Engineer: The target is a V-SNARE coiled-coil homology domain-containing protein from Phytophthora fragariae, or possibly one domain of it: MPAEPSMVDELMNMHKLIELVGRRIDDVKAKGLDAEVLQRSADMYRKKLNEMENRFCASNSFQCSSAYVVTRAK

The starting binder is a nanobody: QVKLEESGGGLVQAGGSLRLSCAASGSTSSIAFMGWFRQAPGKEREFVADILWDIGVTYYADSVKGRFTIYRDNYKNTVYLQMNSLKPEDTAVYYCNAKLISDMKRYWGQGTQVTVSS

Here is the predicted structure of the unmutated complex.
Amino acid sequence: MPAEPSMVDELMNMHKLIELVGRRIDDVKAKGLDAEVLQRSADMYRKKLNEMENRFCASNSFQCSSAYVVTRAK
Amino acid sequence: QVKLEESGGGLVQAGGSLRLSCAASGSTSSIAFMGWFRQAPGKEREFVADILWDIGVTYYADSVKGRFTIYRDNYKNTVYLQMNSLKPEDTAVYYCNAKLISDMKRYWGQGTQVTVSS
Repeated sequence: MPAEPSMVDELMNMHKLIELVGRRIDDVKAKGLDAEVLQRSADMYRKKLNEMENRFCASNSFQCSSAYVVTRAK
Repeated sequence: QVKLEESGGGLVQAGGSLRLSCAASGSTSSIAFMGWFRQAPGKEREFVADILWDIGVTYYADSVKGRFTIYRDNYKNTVYLQMNSLKPEDTAVYYCNAKLISDMKRYWGQGTQVTVSS
């Protein structure tokens, strides 16, 4: 059976969230403001994404290629 | 789609305090950032503060840092802005704002007036 749609959607949403935080970091730095807290938040989200991808691969080995996960998350 | 409804604006003397509230309804599960902008007459809308919704990390404009506190209700899709040590320069329409992950768009409330008299 294919992976749960909600699990793939969650991975995609985490990628989008990391992108949004990255844009905020760029905007804050462009205004000369401190982005340190946002940087740590982005690192935390990347760690969380890695954990989510590991759980996804443990549950869906036939869909676990890096190319598949990245393509689905985009 | 989210709907944002602000409340808590009003008239206050300089040095006073107000608390703004904003309730989100609709498709709230995809909120990335939620917070406040403000617009004074004849000026562009400017960022005040927001919260990275999932984990509660806050960020403030320099002009309000130390005087304003943004926080969320753990049980509601509601954000608050506690505004202390208010100055006439804080007079503006305050707009609630949410940035959604699902469509990468910003959503706005209708605004609430804050007037700080000297």

Which site are we looking at?

Analyst: A mostly helical target surface, mixing nonpolar residues such as Leu20, Val21 and Leu38 with polar ones such as Lys16, Arg24 and Ser41. All structures here, and the outcomes drawn from them, are computed rather than measured. Numbering runs sequentially along each chain, without an antibody scheme. Each candidate is compared with the reference, the best design so far, beginning with a nanobody that has no reliably predicted placement.

Engineer: What does Phe33 to Gly do in the binder's CDR1 loop?

Analyst: It ranks worse. The aromatic ring is removed, but neither version is placed reliably enough for contacts to explain the result.

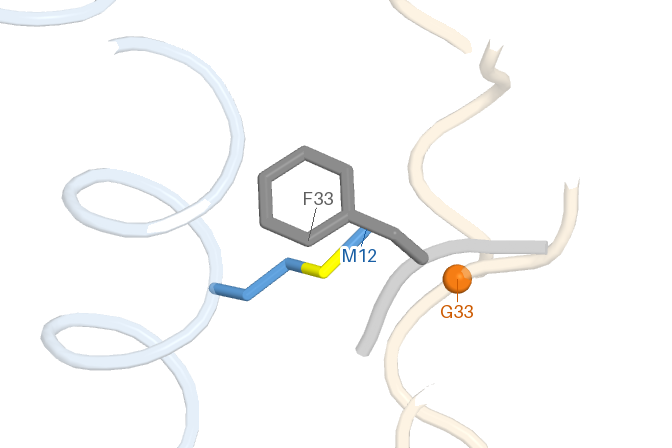
Phe33 to Gly near target Met12, with the old binder overlaid on the new pose, the old side chain gray, the replacement orange and the target blue. In every panel, a dashed line is a polar contact in that particular model; the text goes by what most predictions agree on, which may be fewer bonds.

Engineer: And Leu52 to Ala in CDR2, with Met104 to Glu in CDR3?

Analyst: The pair is predicted to be deleterious. Placement remains uncertain, and their effects can't be separated.

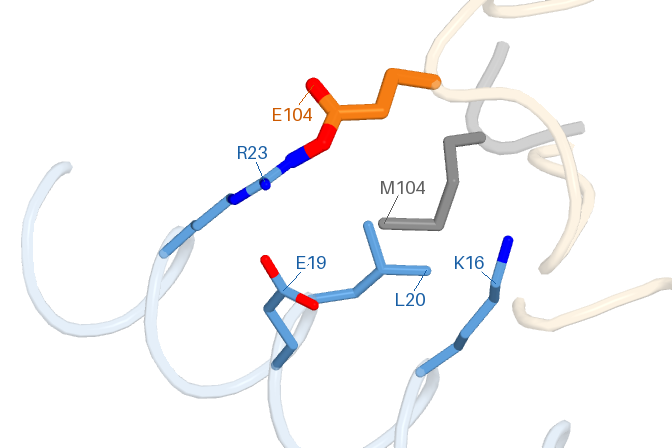
Met104 to Glu, with target Lys16, Glu19, Leu20 and Arg23.

Engineer: What about Asp54 to Val in CDR2 and Ile101 to Pro in CDR3?

Analyst: This also ranks worse. A charge disappears and proline restricts the backbone, but there is no dependable interface to interpret.

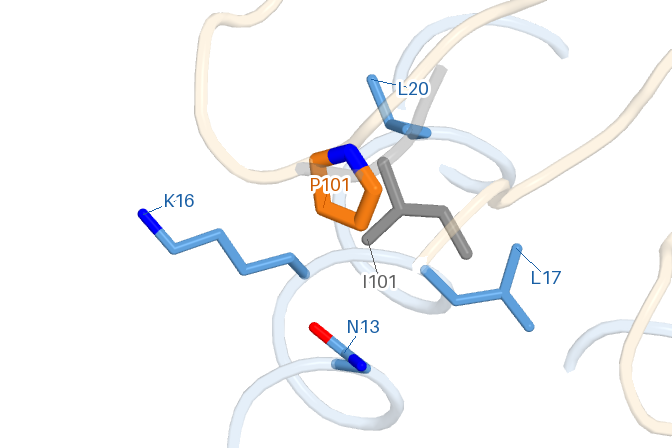
Ile101 to Pro, with target Asn13, Lys16, Leu17 and Leu20.

Engineer: How about Val57 to Asp in CDR2 and Lys99 to Thr in CDR3?

Analyst: The modelled interaction gets far stronger, and both replacements enter the reference. A well-defined pose appears: Asp57 lies against target Val37 and hydrogen-bonds to Ser41, while Thr99 meets target Leu20 and hydrogen-bonds to Arg24. Removing a positive lysine near that arginine may relieve repulsion, and aspartate accepts a hydrogen bond that valine's side chain cannot. Neither replacement can be credited alone.

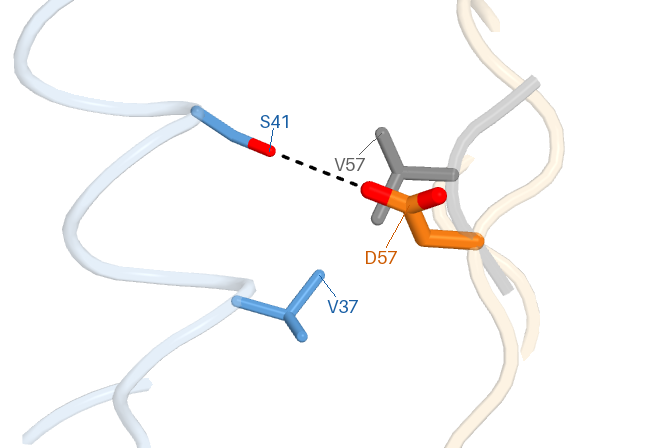
Val57 to Asp, with target Val37 and Ser41.

Engineer: What happens with Asp54 to Glu?

Analyst: It ranks worse. Asp54 rests against target Tyr45 and hydrogen-bonds to it. Glutamate, one carbon longer, instead forms a salt bridge with target Lys48, which apparently doesn't make up for the tyrosine contact.

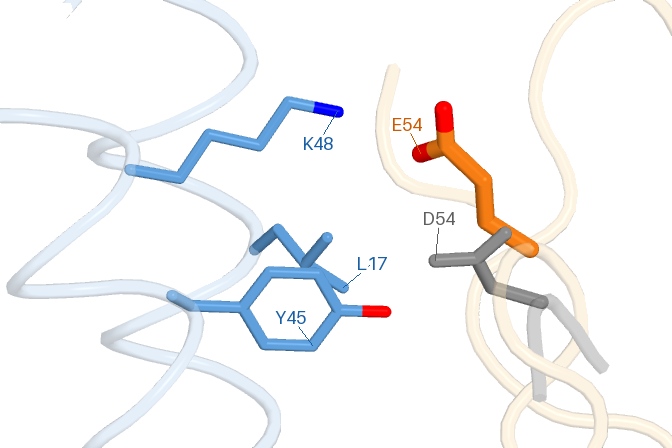
Asp54 to Glu, with target Leu17, Tyr45 and Lys48.

Engineer: And Ile101 to Gln?

Analyst: That is predicted to be strongly deleterious. Ile101 nestles against target Asn13, Lys16 and Leu17, and with glutamine the pose becomes uncertain. This patch probably suits a branched hydrocarbon better than a polar amide.

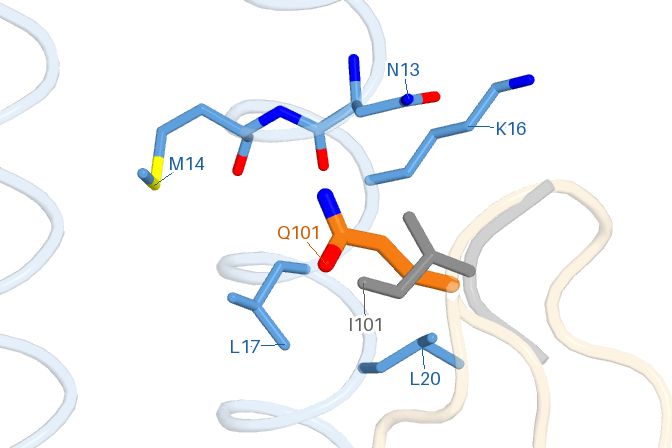
Ile101 to Gln, overlaid on the earlier pose, with target Asn13, Lys16 and Leu17.

Engineer: Next door in CDR3, what does Leu100 to Val do?

Analyst: The modelled interaction gets weaker. Either residue only grazes target Leu20, although binder Phe33 loses its own contact with that leucine. The effect may be indirect, through loop shape.

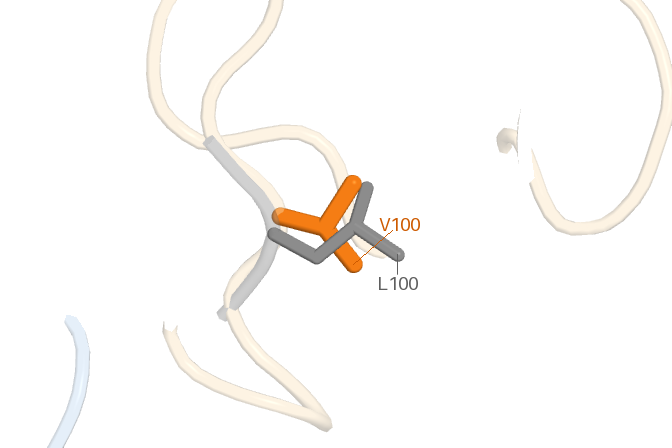
Leu100 to Val, with no target residue close enough to draw.

Engineer: What about Asp54 to Asn with Ser102 to Asn in CDR3?

Analyst: The candidate ranks far worse and has no reliable placement. In the reference, Asp54 hydrogen-bonds to target Tyr45, and Ser102 has a backbone hydrogen bond with target Lys16. Losing the charge or enlarging the serine could be responsible.

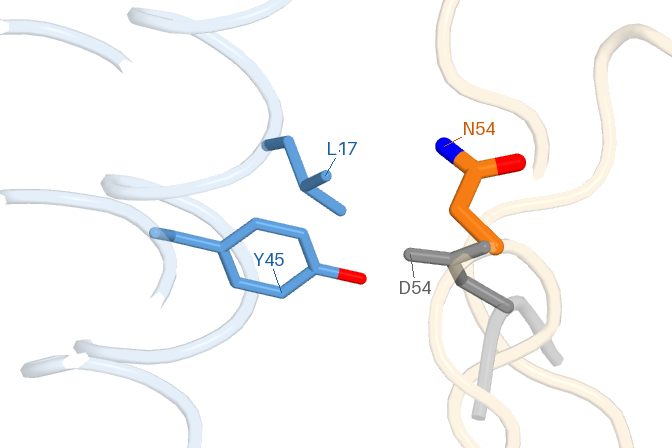
Asp54 to Asn, with target Leu17 and Tyr45.

Engineer: How does Phe33 to Met fare?

Analyst: The modelled interaction gets much weaker. Phe33 sits among target Leu20, Val21, Arg24 and Leu38, whereas methionine leaves the pose unresolved. A flexible nonpolar chain seems a poor substitute for the flat ring.

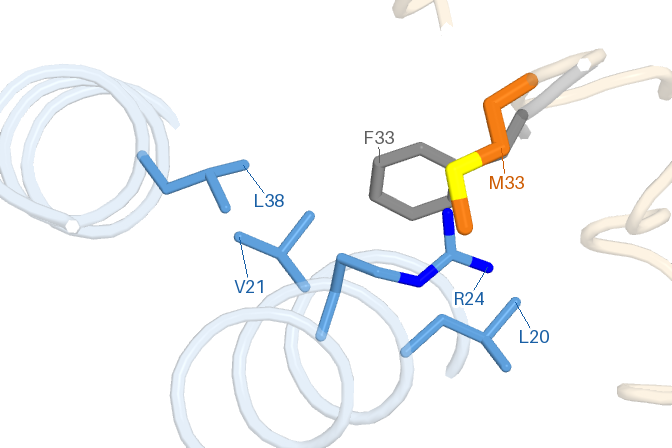
Phe33 to Met, overlaid on the earlier pose, with target Leu20, Val21, Arg24 and Leu38.

Engineer: And Asp50 to Gly in CDR2, with Thr99 to Ile?

Analyst: Together they rank far worse, with no clear pose. Both remove a polar partner of target Arg24: Asp50 supplies a salt bridge and Thr99 a hydrogen bond. Leaving that charge unpartnered is plausibly costly, though each replacement's share is unknown.

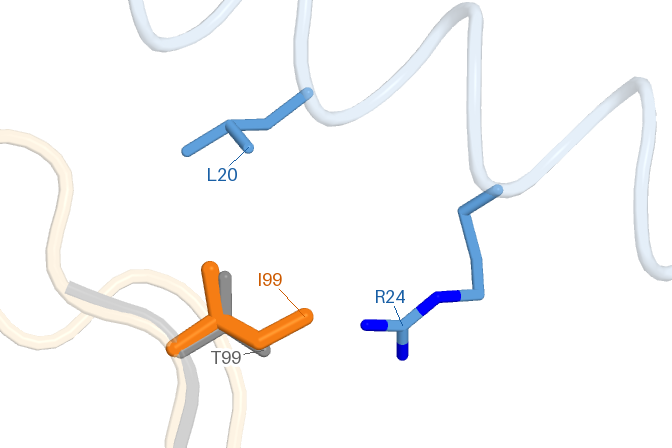
Thr99 to Ile, overlaid on the earlier pose, with target Leu20 and Arg24.

Engineer: What of Ile55 to Val and Asp57 to Asn, both in CDR2?

Analyst: They are predicted to be strongly deleterious. Ile55 contacts target Met44, while the shorter valine only brushes target Ser41. Asn57 stays against target Val37 but lacks the hydrogen bond to Ser41. Either loss could matter.

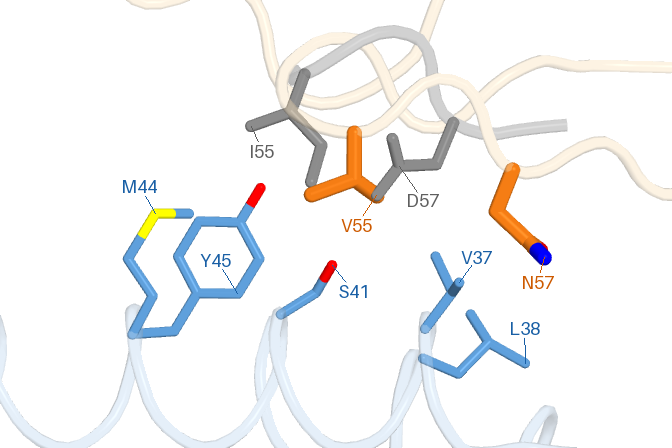
Ile55 to Val and Asp57 to Asn, with target Val37, Ser41 and Met44.

Engineer: What does Phe33 to Asn give?

Analyst: A far worse ranking and an uncertain placement. A small polar amide presumably can't cover the largely nonpolar target patch beneath the ring.

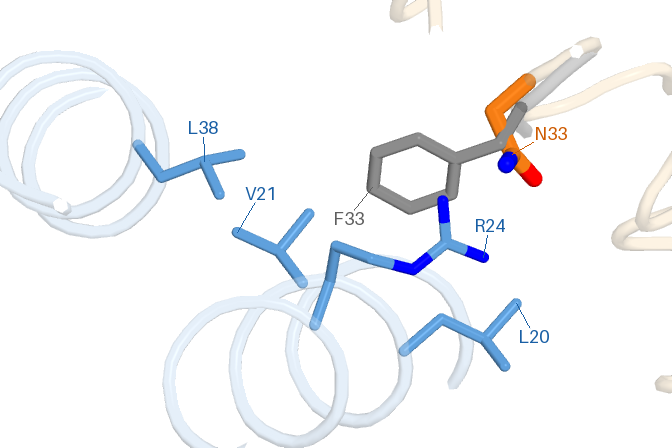
Phe33 to Asn, overlaid on the earlier pose, with target Leu20, Val21, Arg24 and Leu38.

Engineer: And Phe33 to Tyr with Leu52 to Tyr?

Analyst: The modelled interaction gets far weaker, and no dependable pose remains. Leu52 lightly touches target Val21, Leu38, Ser41 and Tyr45, bordering the patch under binder Phe33. Extra bulk and hydroxyl groups may fit poorly there.

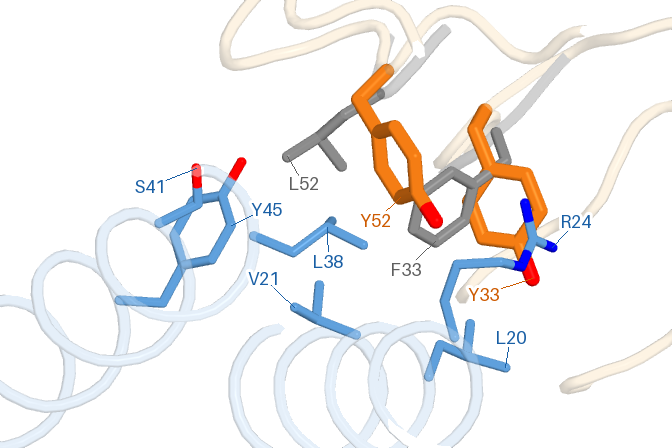
Phe33 to Tyr and Leu52 to Tyr, overlaid on the earlier pose, with target Val21, Arg24, Leu38 and Tyr45.

Engineer: How about Leu52 to Ser with Ser102 to Asn?

Analyst: This ranks far worse, again without a settled pose. Serine may forfeit Leu52's light nonpolar contacts, or Asn102 may disturb the backbone bond with target Lys16. Neither replacement appears alone, so the cause stays open.

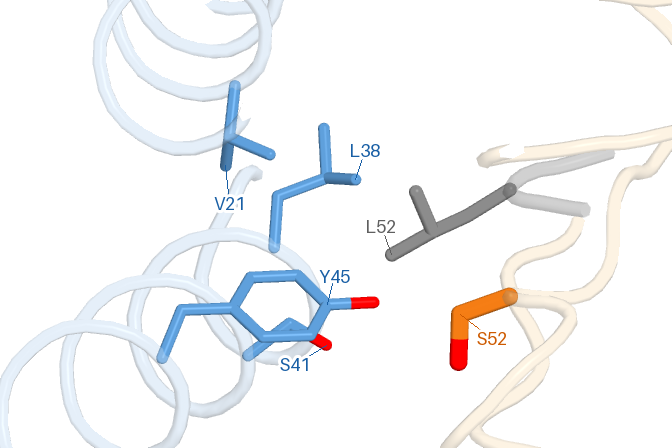
Leu52 to Ser, with target Val21, Leu38, Ser41 and Tyr45.

Engineer: What happens with Tyr59 to Leu in CDR2?

Analyst: It is predicted to be beneficial and joins the reference. Tyrosine lies against target Val37 and Leu38, while leucine meets target Val28. A smaller aliphatic group seems to suit this nonpolar area. Binder Phe33 loses its contact with target Leu20, so that contact appears dispensable.

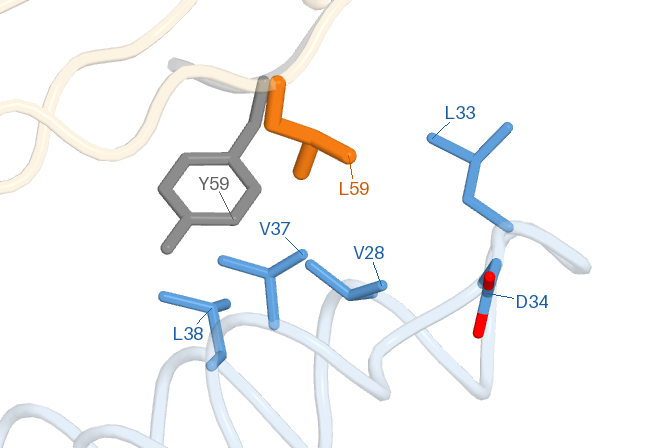
Tyr59 to Leu, with target Val28, Val37 and Leu38.

Engineer: And Phe33 to Tyr by itself?

Analyst: It ranks far worse. The ring still meets target Val21 and Arg24, but binder Asp54 loses its hydrogen bond to target Tyr45, and binder Leu59 leaves target Val28. The binder's framework Phe47 also trades target Lys31 for Arg24. One added hydroxyl seems to shift the wider interface.

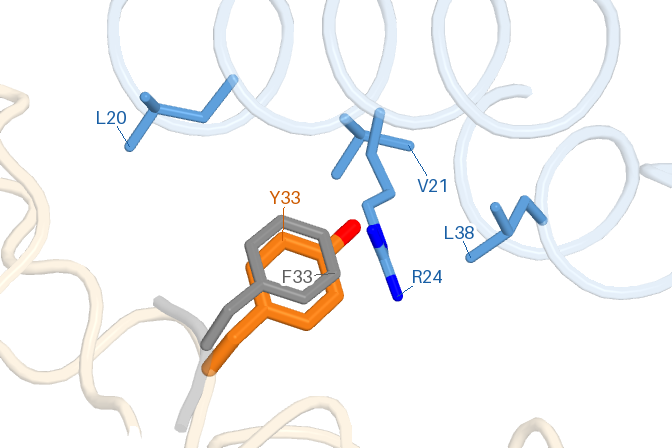
Phe33 to Tyr, with target Leu20, Val21, Arg24 and Leu38.

Engineer: What about Phe33 to Pro with Asp57 to Ala?

Analyst: The pair is predicted to be strongly deleterious, and placement becomes unreliable. It removes both the ring against target Val21 and Arg24 and the carboxylate bonded to target Ser41, so either could contribute.

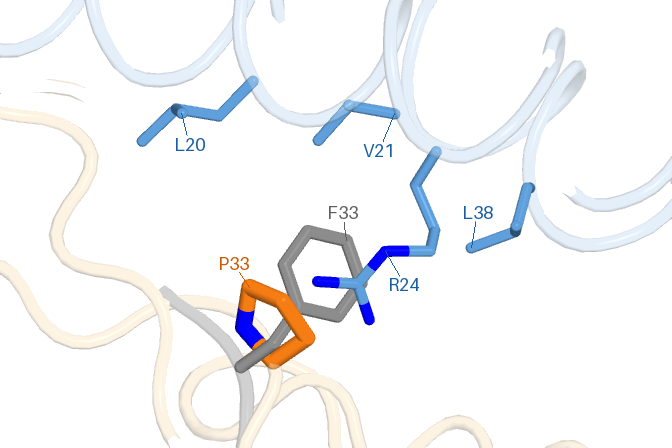
Phe33 to Pro, overlaid on the earlier pose, with target Leu20, Val21, Arg24 and Leu38.

Engineer: How do Leu59 to Val and Leu100 to Ile fare?

Analyst: The modelled interaction gets stronger, and both are carried forward. Val59 keeps target Val28 and adds target Leu38, which binder Leu52 now also rests against. Ile100, like leucine, only skims target Leu20. The contacts suggest a snugger CDR2 fit, but don't establish which replacement causes it.

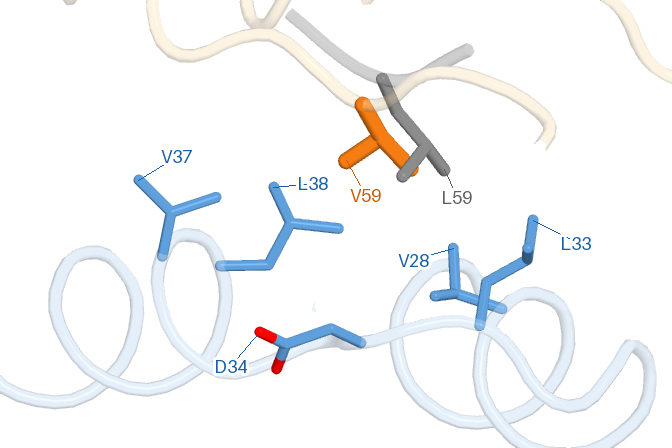
Leu59 to Val, with target Val28, Val37 and Leu38.

Engineer: And Phe33 to Val?

Analyst: It ranks far worse, with no trustworthy pose. In this reference Phe33 spans target Val21, Arg24 and Leu38, and valine is probably too short to do so.

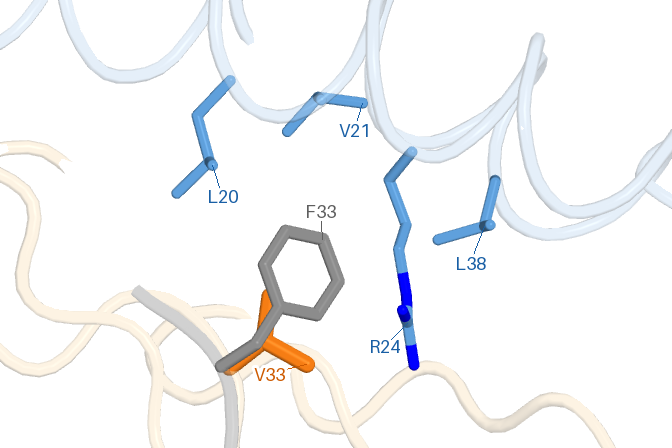
Phe33 to Val, with target Leu20, Val21, Arg24 and Leu38.

Engineer: Which design is best overall?

Analyst: The one combining Val57 to Asp, Tyr59 to Val, Lys99 to Thr and Leu100 to Ile. It ranks far better than the start and has a confidently predicted interface: QVKLEESGGGLVQAGGSLRLSCAASGSTSSIAFMGWFRQAPGKEREFVADILWDIGDTVYADSVKGRFTIYRDNYKNTVYLQMNSLKPEDTAVYYCNATIISDMKRYWGQGTQVTVSS

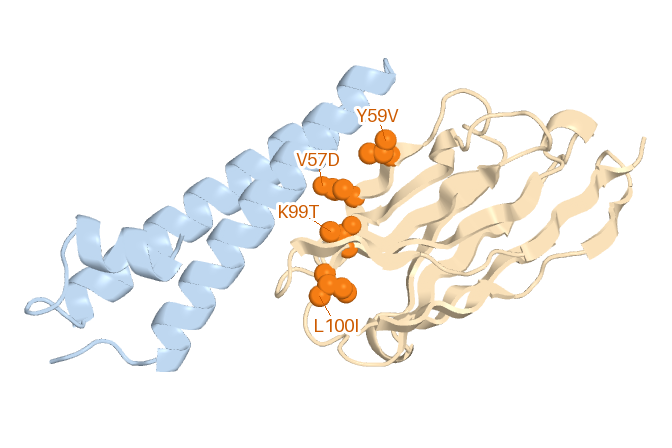
The whole final complex, with the target pale blue, the binder pale orange and side chains differing from the start as orange spheres.

Engineer: So what does this target want from a binder?

Analyst: The predictions favor closely fitted nonpolar side chains: Phe33 over target Val21, Arg24 and Leu38, a compact Val59 against target Val28 and Leu38, and Ile101 against target Asn13 and Leu17. Binder Leu52 and Ile55 extend this surface toward target Tyr45.

They also favor well-placed polar partners: Asp50 and Thr99 for target Arg24, Asp54 for target Tyr45, and Asp57 for target Ser41. The evidence for binder positions 50, 52, 55, 57 and 99 comes from contacts and paired replacements, so it is less direct.

The predictions argue against replacing Phe33, even with tyrosine, lengthening Asp54 to glutamate, putting glutamine at binder position 101 or shortening position 100 to valine. More tentatively, they disfavor lysine at binder position 99, beside the target's Arg24.